User: What surface of the Clostridium botulinum acetyltransferase does this 90-residue minibinder cover?

Target: MIQNGKEINVCTTRKTGLSDRKGVEIKEGDEIKYTPDIYNILDNAETYIYKVHYGIGTFDSGNYQYVGFYLEDEDGNTDGNSSILFETDLIEIIKRS

Starting binder: MVLTEEQKKKVAEYLVRKYLRKAVGDVMKETGKVYDFSDPKELVEKAKKKLEKYFKEILDDEGFVTKEFLEKAAEKELEKLLEKMEKMAQ

Structure prediction before any mutation:
Amino acid sequence: MIQNGKEINVCTTRKTGLSDRKGVEIKEGDEIKYTPDIYNILDNAETYIYKVHYGIGTFDSGNYQYVGFYLEDEDGNTDGNSSILFETDLIEIIKRS
Amino acid sequence: MVLTEEQKKKVAEYLVRKYLRKAVGDVMKETGKVYDFSDPKELVEKAKKKLEKYFKEILDDEGFVTKEFLEKAAEKELEKLLEKMEKMAQ
């Protein structure tokens, strides 16, 4: 750590380039609410909460990897959730860090 | 159970999204390395071919969904997916 003010730690937040159902751009660190489409068809309001991360995502029980945005559910599971980000009409940002 | 035509259309759209997610995963598995989304057009083109293979399974399992509804939903959902992946790549 350099203490003379020449270097500081800079935290930058990656933007996904995608917007939630209200037109607000989704970013790393956001908490989102997702309502699966089938529940709307069947008049069911069950929803799920995710936190948006960037890095090495996984799917298929951790056997496969990608670089990009990934979602952490309320139980801390990060596997297999990232496709939800493409269902932006079903997503609402509920908390911004 | 009797669904309206609008409800049948929405179920077809949901099913296409579900199997499109699976199709994308199938394409990503074929790379043999960490997938990086560097070519969204190639990914979506390959996913389309895999999605079309899932149409038989969907039609066999969901008697109220027609091939016409699936094809129309697939055209819409593939276009939306490509647009979103291209936005994320910018």

Expert: It covers a patch of strands, loops and helix, where the target's Leu18, Phe59, Tyr64, Tyr66, Phe69 and Phe86 lie alongside the acidic Asp37, Asp60, Glu87 and Asp89. All structures and outcomes here are computed, not measured. Each candidate is compared with its parent, the best design so far.

User: What do Lys29Val, Phe37Trp, Lys80Gln and Lys87His do?

Expert: Binder Lys29 pairs with target Asp60 and touches Phe59 and Tyr64. Binder Phe37, Lys80 and Lys87 meet target Tyr66, Asp89 (faintly) and Leu18, respectively. The candidate badly underperforms in silico, with no reliable placement. Losing the salt bridge may contribute.

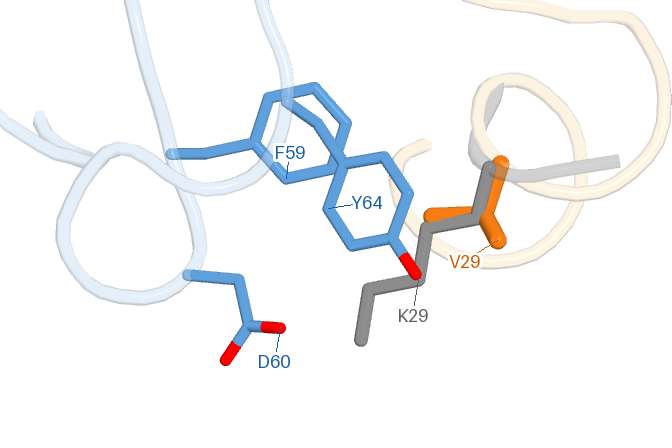
Lys29Val near target Phe59, Asp60 and Tyr64, with the old side chain gray, the new orange and target residues blue. In every panel, a dashed line is a polar contact in that particular model; some don't hold up in repeat predictions, and the text doesn't count them.

User: And Thr31Ser with Met88Gln?

Expert: Binder Thr31 has no lasting contact, while Met88 rests against target Leu18, Phe69 and Phe86. The pair is predicted to be very harmful. No dependable complex emerges, perhaps because a polar amide suits that hydrophobic cluster poorly.

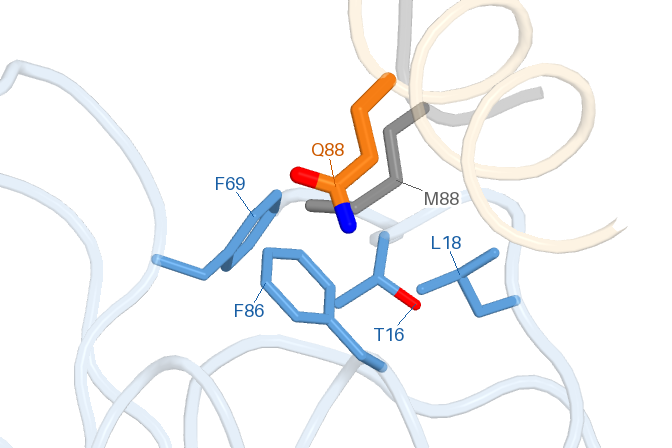
Met88Gln beside target Leu18, Phe69 and Phe86.

User: What about Tyr14Asp, Lys29Pro, Leu81Met and Lys84Arg?

Expert: Binder Tyr14 touches target Ile38, Lys29 pairs with target Asp60, and Leu81 meets target Phe86. Lys84 lies against target Leu18 and hydrogen-bonds to Thr88 and the Phe86 backbone. By the model, binding is far less likely, and the arrangement is uncertain. Proline could disrupt the first helix, among other possible causes.

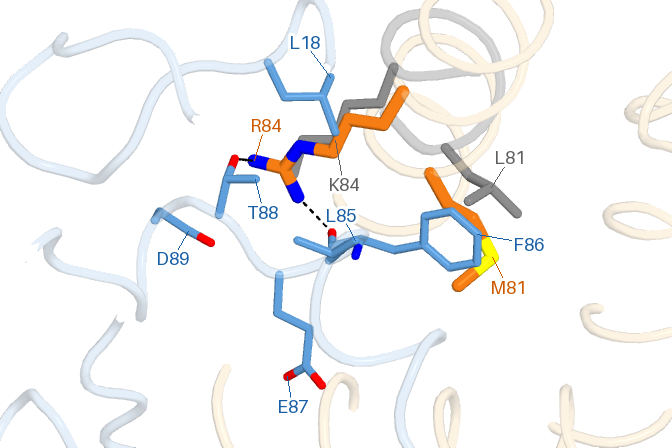
Lys84Arg and Leu81Met near target Leu18, Phe86 and Thr88.

User: How do Asp60Glu and Met88Glu fare?

Expert: The binder's own Asp60 has no regular target partner, while Met88 occupies the hydrophobic cluster. This candidate underperforms severely in silico and finds no convincing position. Burying a charge there is a plausible cost.

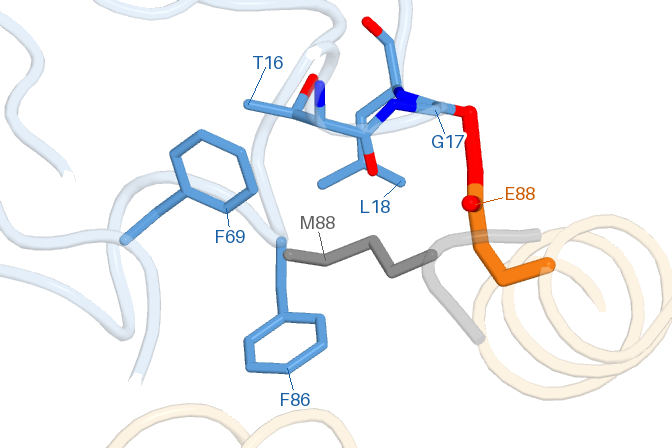
Met88Glu beside target Leu18, Phe69 and Phe86.

User: What happens with Tyr14Asn and Arg17Met?

Expert: Binder Tyr14 contacts target Ile38, and Arg17 forms a salt bridge with target Asp37. The replacements are predicted to be harmless but bring no gain, so the parent stays. Neither new residue holds a contact, suggesting that the old ones are dispensable here.

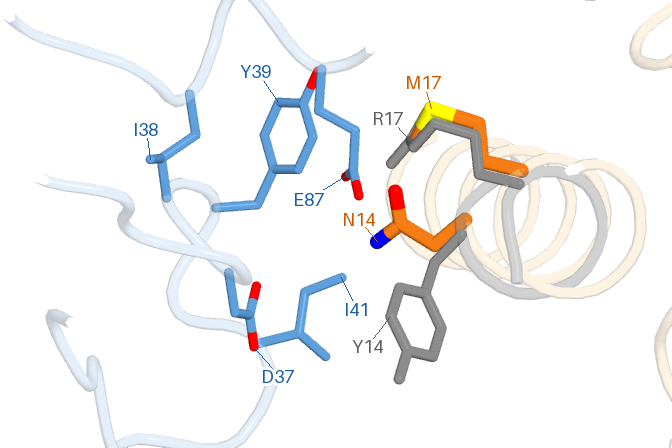
Arg17Met and Tyr14Asn near target Asp37 and Ile38.

User: And Val11Leu, Tyr14Leu, Val34Lys and Lys87Glu?

Expert: In that order, the old residues meet target Ile41 (lightly), Ile38, Gln65 with Tyr66, and Leu18. The candidate is less likely to bind, by the model. Both leucines reach target Ile41, but Lys34 and Glu87 only graze the target, and binder Tyr35 loses its backbone hydrogen bond to target Val67. Loosening that binder loop may outweigh the added packing.

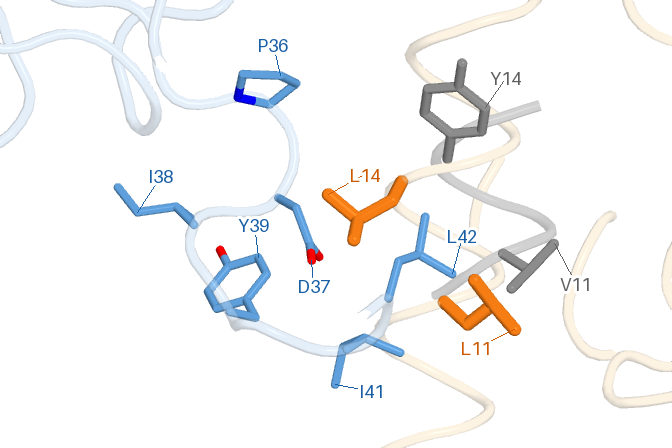
Tyr14Leu and Val11Leu near target Ile38, Ile41 and Leu42.

User: What about Val34Ile with Ala89Leu?

Expert: Binder Val34 sits in a loop against target Gln65 and Tyr66, and Ala89 makes no consistent contact. This candidate outperforms in silico and becomes the parent. Ile34 keeps the same partners, and Leu89 gains none. Isoleucine might fill the space better, but the contacts do not explain the gain.

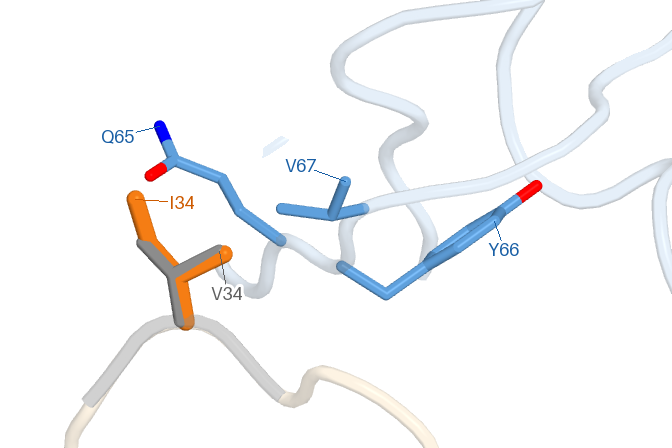
Val34Ile beside target Gln65, Tyr66 and Val67.

User: What do Arg21Tyr and Met88Tyr do?

Expert: Binder Arg21 touches target Ser83 and pairs with Glu87, while Met88 meets target Leu18, Phe69 and Phe86. Together the replacements are predicted to be helpful, and both carry forward. The binder shifts, with Tyr21 against target Phe59, Ser83, Phe86 and Glu87. Tyr88 keeps the cluster and hydrogen-bonds to the target's Phe69 backbone. Rings with polar tips seem to suit this aromatic surface.

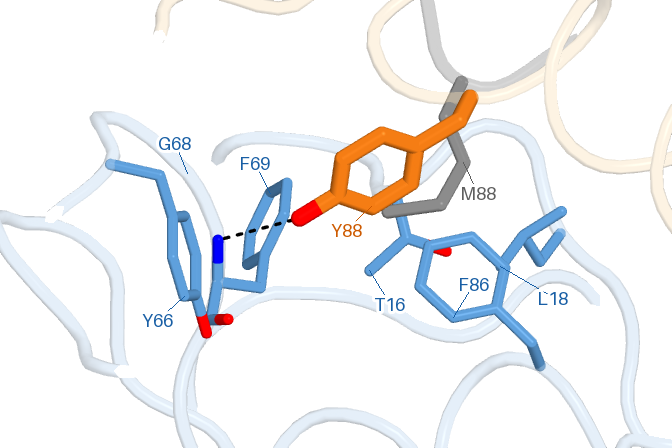
Met88Tyr among target Leu18, Phe69 and Phe86.

User: How about Gln7Glu, Tyr21Arg, Phe69Glu and Tyr88Glu?

Expert: Binder Gln7 touches target Ile41, both tyrosines contact target Phe86 and its surroundings, and the binder's own Phe69 has no stable target contact. The model makes binding much less likely and gives no trustworthy arrangement. Glutamate may be unwelcome in the cluster, and replacing Phe69 could also destabilize the binder's fold.

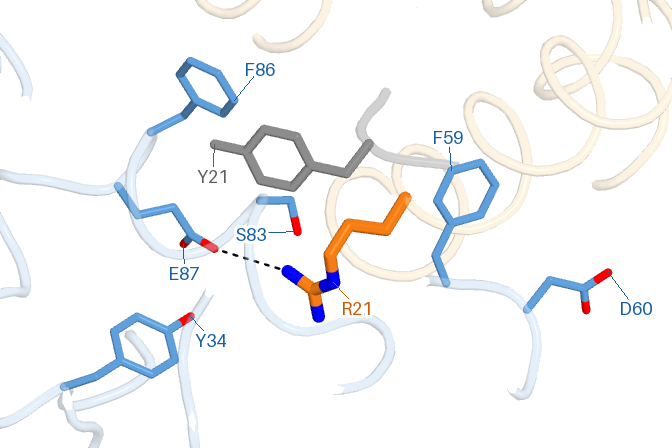
Tyr21Arg near target Phe59, Ser83, Phe86 and Glu87.

User: And Gly25Ile, Glu62Gln, Lys80Arg and Lys84Leu?

Expert: Binder Gly25 brushes target Phe59 and Tyr64, Lys80 brushes target Asp89, and Glu62 has no steady partner. Lys84 touches target Leu18 and hydrogen-bonds to Phe86 and Thr88. The candidate is more likely to bind, by the model, and all four replacements are kept.

Ile25 now rests on target Phe59, Leu84 covers target Leu18 and Phe86, and binder Arg80 and Tyr21 hydrogen-bond to that phenylalanine's backbone. Gln62 remains unengaged. Hydrophobic packing plus replacement hydrogen bonds may explain the gain, though no single change can be credited.

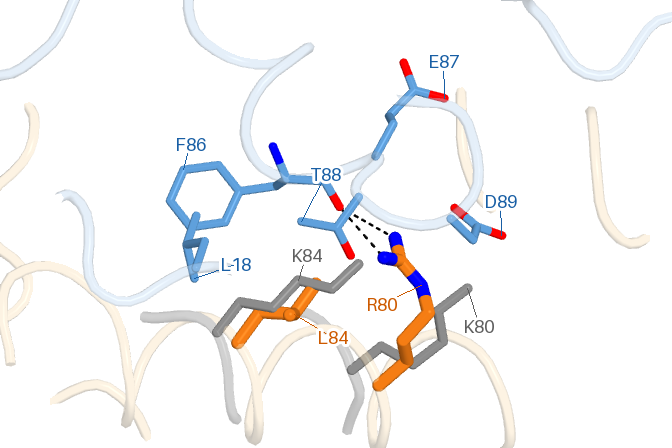
Lys84Leu and Lys80Arg near target Leu18, Phe86 and Asp89.

User: What happens with Lys33Glu and Asp61Glu?

Expert: Neither binder residue consistently touches the target. In silico the candidate performs about as well as the parent, which is retained. Glu33 just grazes target Gln65 and Glu61 finds no partner, so both positions appear peripheral.

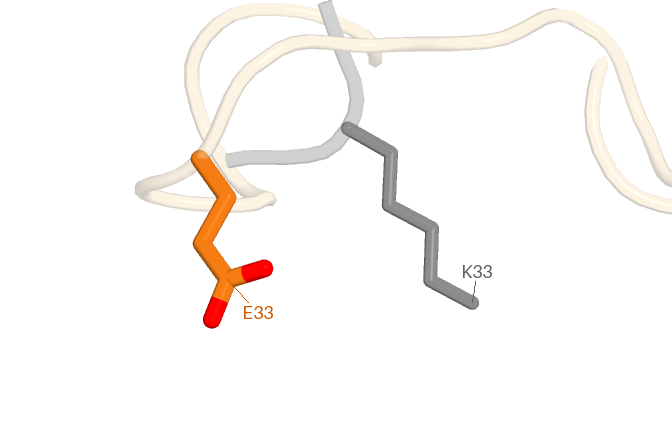
Lys33Glu, with the old binder laid onto the new pose and no target residue close enough to draw.

User: What about Ala12Leu with Tyr88Met?

Expert: Binder Ala12 has no lasting contact, while Tyr88 fills the cluster and bonds to target Phe69. The pair is predicted to be harmful. Met88 keeps target Leu18 and Phe86 but misses Phe69, and binder Leu89 loses a backbone hydrogen bond that it makes to target Thr16 in the parent. A looser tail is the likely cause, although Leu12, still without a partner, could matter indirectly.

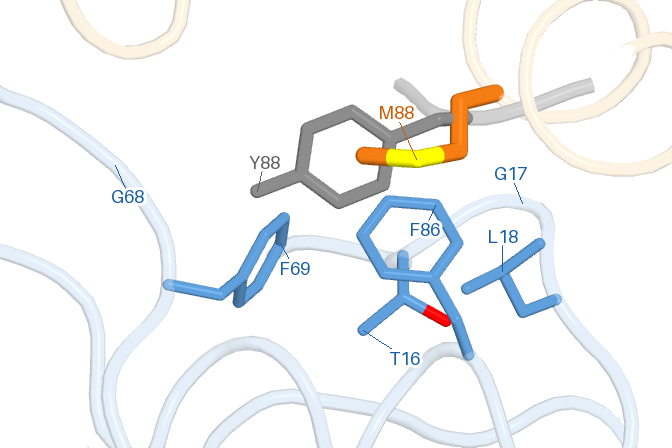
Tyr88Met near target Thr16, Leu18, Phe69 and Phe86.

User: And Tyr21Arg with Tyr88Met?

Expert: These binder tyrosines hydrogen-bond to the backbones of target Phe86 and Phe69, respectively. Restoring the starting residues underperforms in silico. Arg21 touches target Ser83 and bonds to target Tyr34, while Met88 retains only target Leu18. Neither now covers target Phe86, which probably contributes.

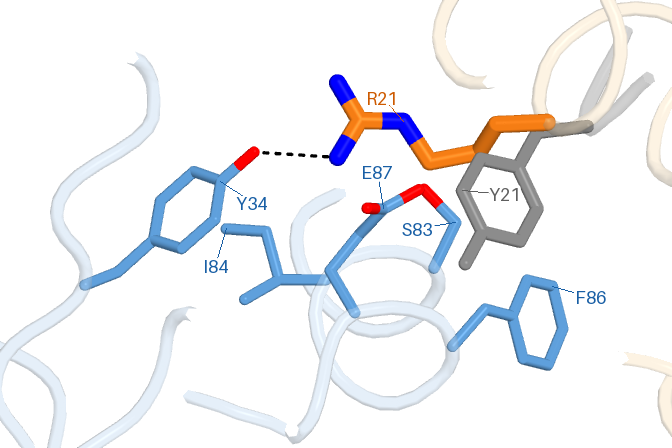
Tyr21Arg near target Tyr34, Ser83 and Phe86.

User: How do Tyr88Ile and Gln90Glu fare?

Expert: Binder Tyr88 spans target Leu18, Phe69 and Phe86, and Gln90 skims target Thr16 and Gly17. This candidate is far less likely to bind, by the model. Ile88 misses target Phe69, Glu90 holds no contact, and binder Leu89 loses target Thr16 and Phe69. Hydrophobic character alone seems insufficient at position 88, where reach and shape may also count.

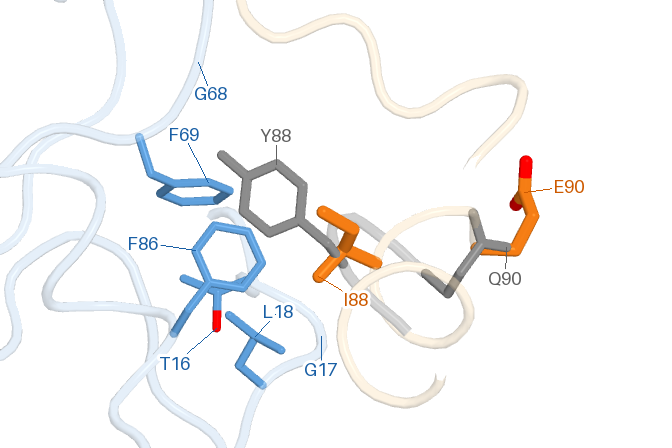
Tyr88Ile and Gln90Glu near target Thr16, Leu18, Phe69 and Phe86.

User: What do Leu3Met, Tyr21Met, Leu84Met and Tyr88Val do?

Expert: Binder Leu3 has no regular partner, whereas the other three all contact target Phe86. The set is predicted to be strongly harmful. Met21 keeps only that phenylalanine and Val88 only target Leu18, although Met84 adds target Thr88. Losing both rings and their hydrogen bonds is a plausible explanation.

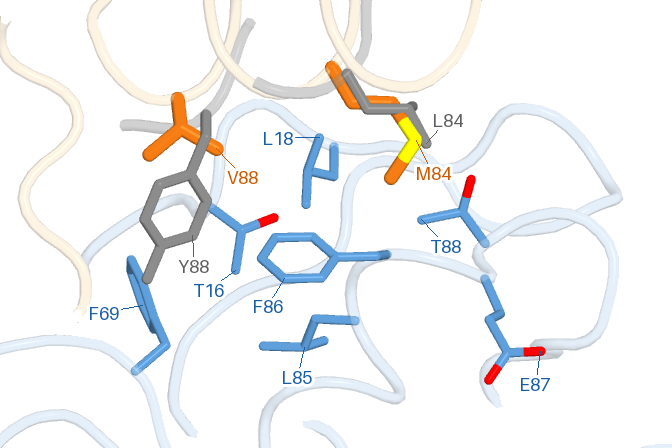
Tyr88Val and Leu84Met near target Leu18, Phe69, Phe86 and Thr88.

User: And Lys10Ile, Tyr14Trp, Leu84Met and Lys87Arg?

Expert: In the parent, Lys10 lacks a stable contact, Tyr14 grazes target Asp37, Leu84 covers target Leu18 and Phe86, and Lys87 skims target Thr16 through Leu18. The candidate underperforms greatly in silico. With no reliable placement, contacts cannot explain why.

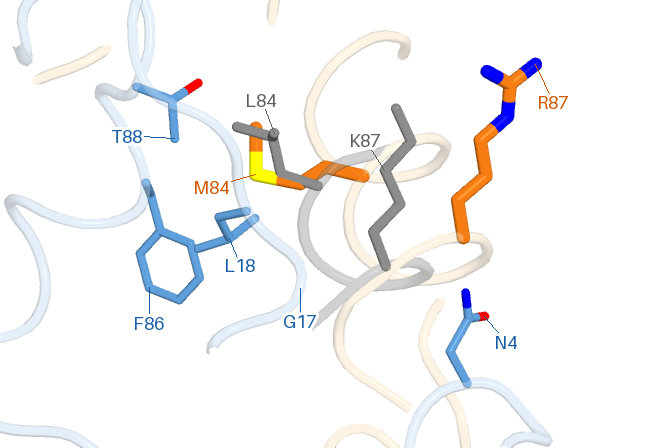
Leu84Met and Lys87Arg near target Gly17, Leu18 and Phe86.

User: Which design is best overall?

Expert: It is the parent carrying Arg21Tyr, Gly25Ile, Val34Ile, Glu62Gln, Lys80Arg, Lys84Leu, Met88Tyr and Ala89Leu. By the model, it is far more likely to bind than the starting design, and its interface is confidently predicted.

Final binder: MVLTEEQKKKVAEYLVRKYLYKAVIDVMKETGKIYDFSDPKELVEKAKKKLEKYFKEILDDQGFVTKEFLEKAAEKELERLLELMEKYLQ

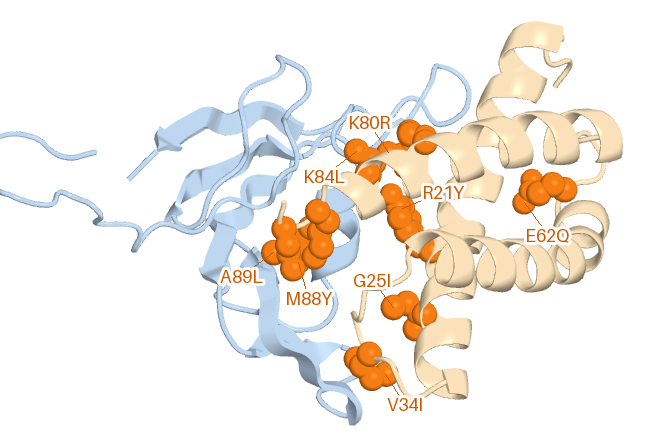
The final complex, with the target pale blue, the binder pale orange and side chains that differ from the start as orange spheres.

User: What does this target want from a binder?

Expert: The predictions favor surrounding target Phe86 with aromatic and aliphatic side chains, here binder Tyr21, Phe37, Leu81, Leu84 and Tyr88. The two tyrosines combine packing with hydrogen bonds to the target backbone, which binder Arg80 and the Leu89 backbone also engage. Binder Ile25, Ile34 and Tyr35 give target Phe59 hydrophobic cover. Positive side chains meet the acids, with binder Lys29 at target Asp60 and binder Arg17 at target Glu87 and Asp89, though Arg17 appears dispensable in the starting design.

The predictions disfavor candidates with glutamine, glutamate, isoleucine or valine at binder position 88, and those that give up either tyrosine, remove Lys29 or put lysine at position 34. Because the replacements come in groups, each of these preferences is an inference.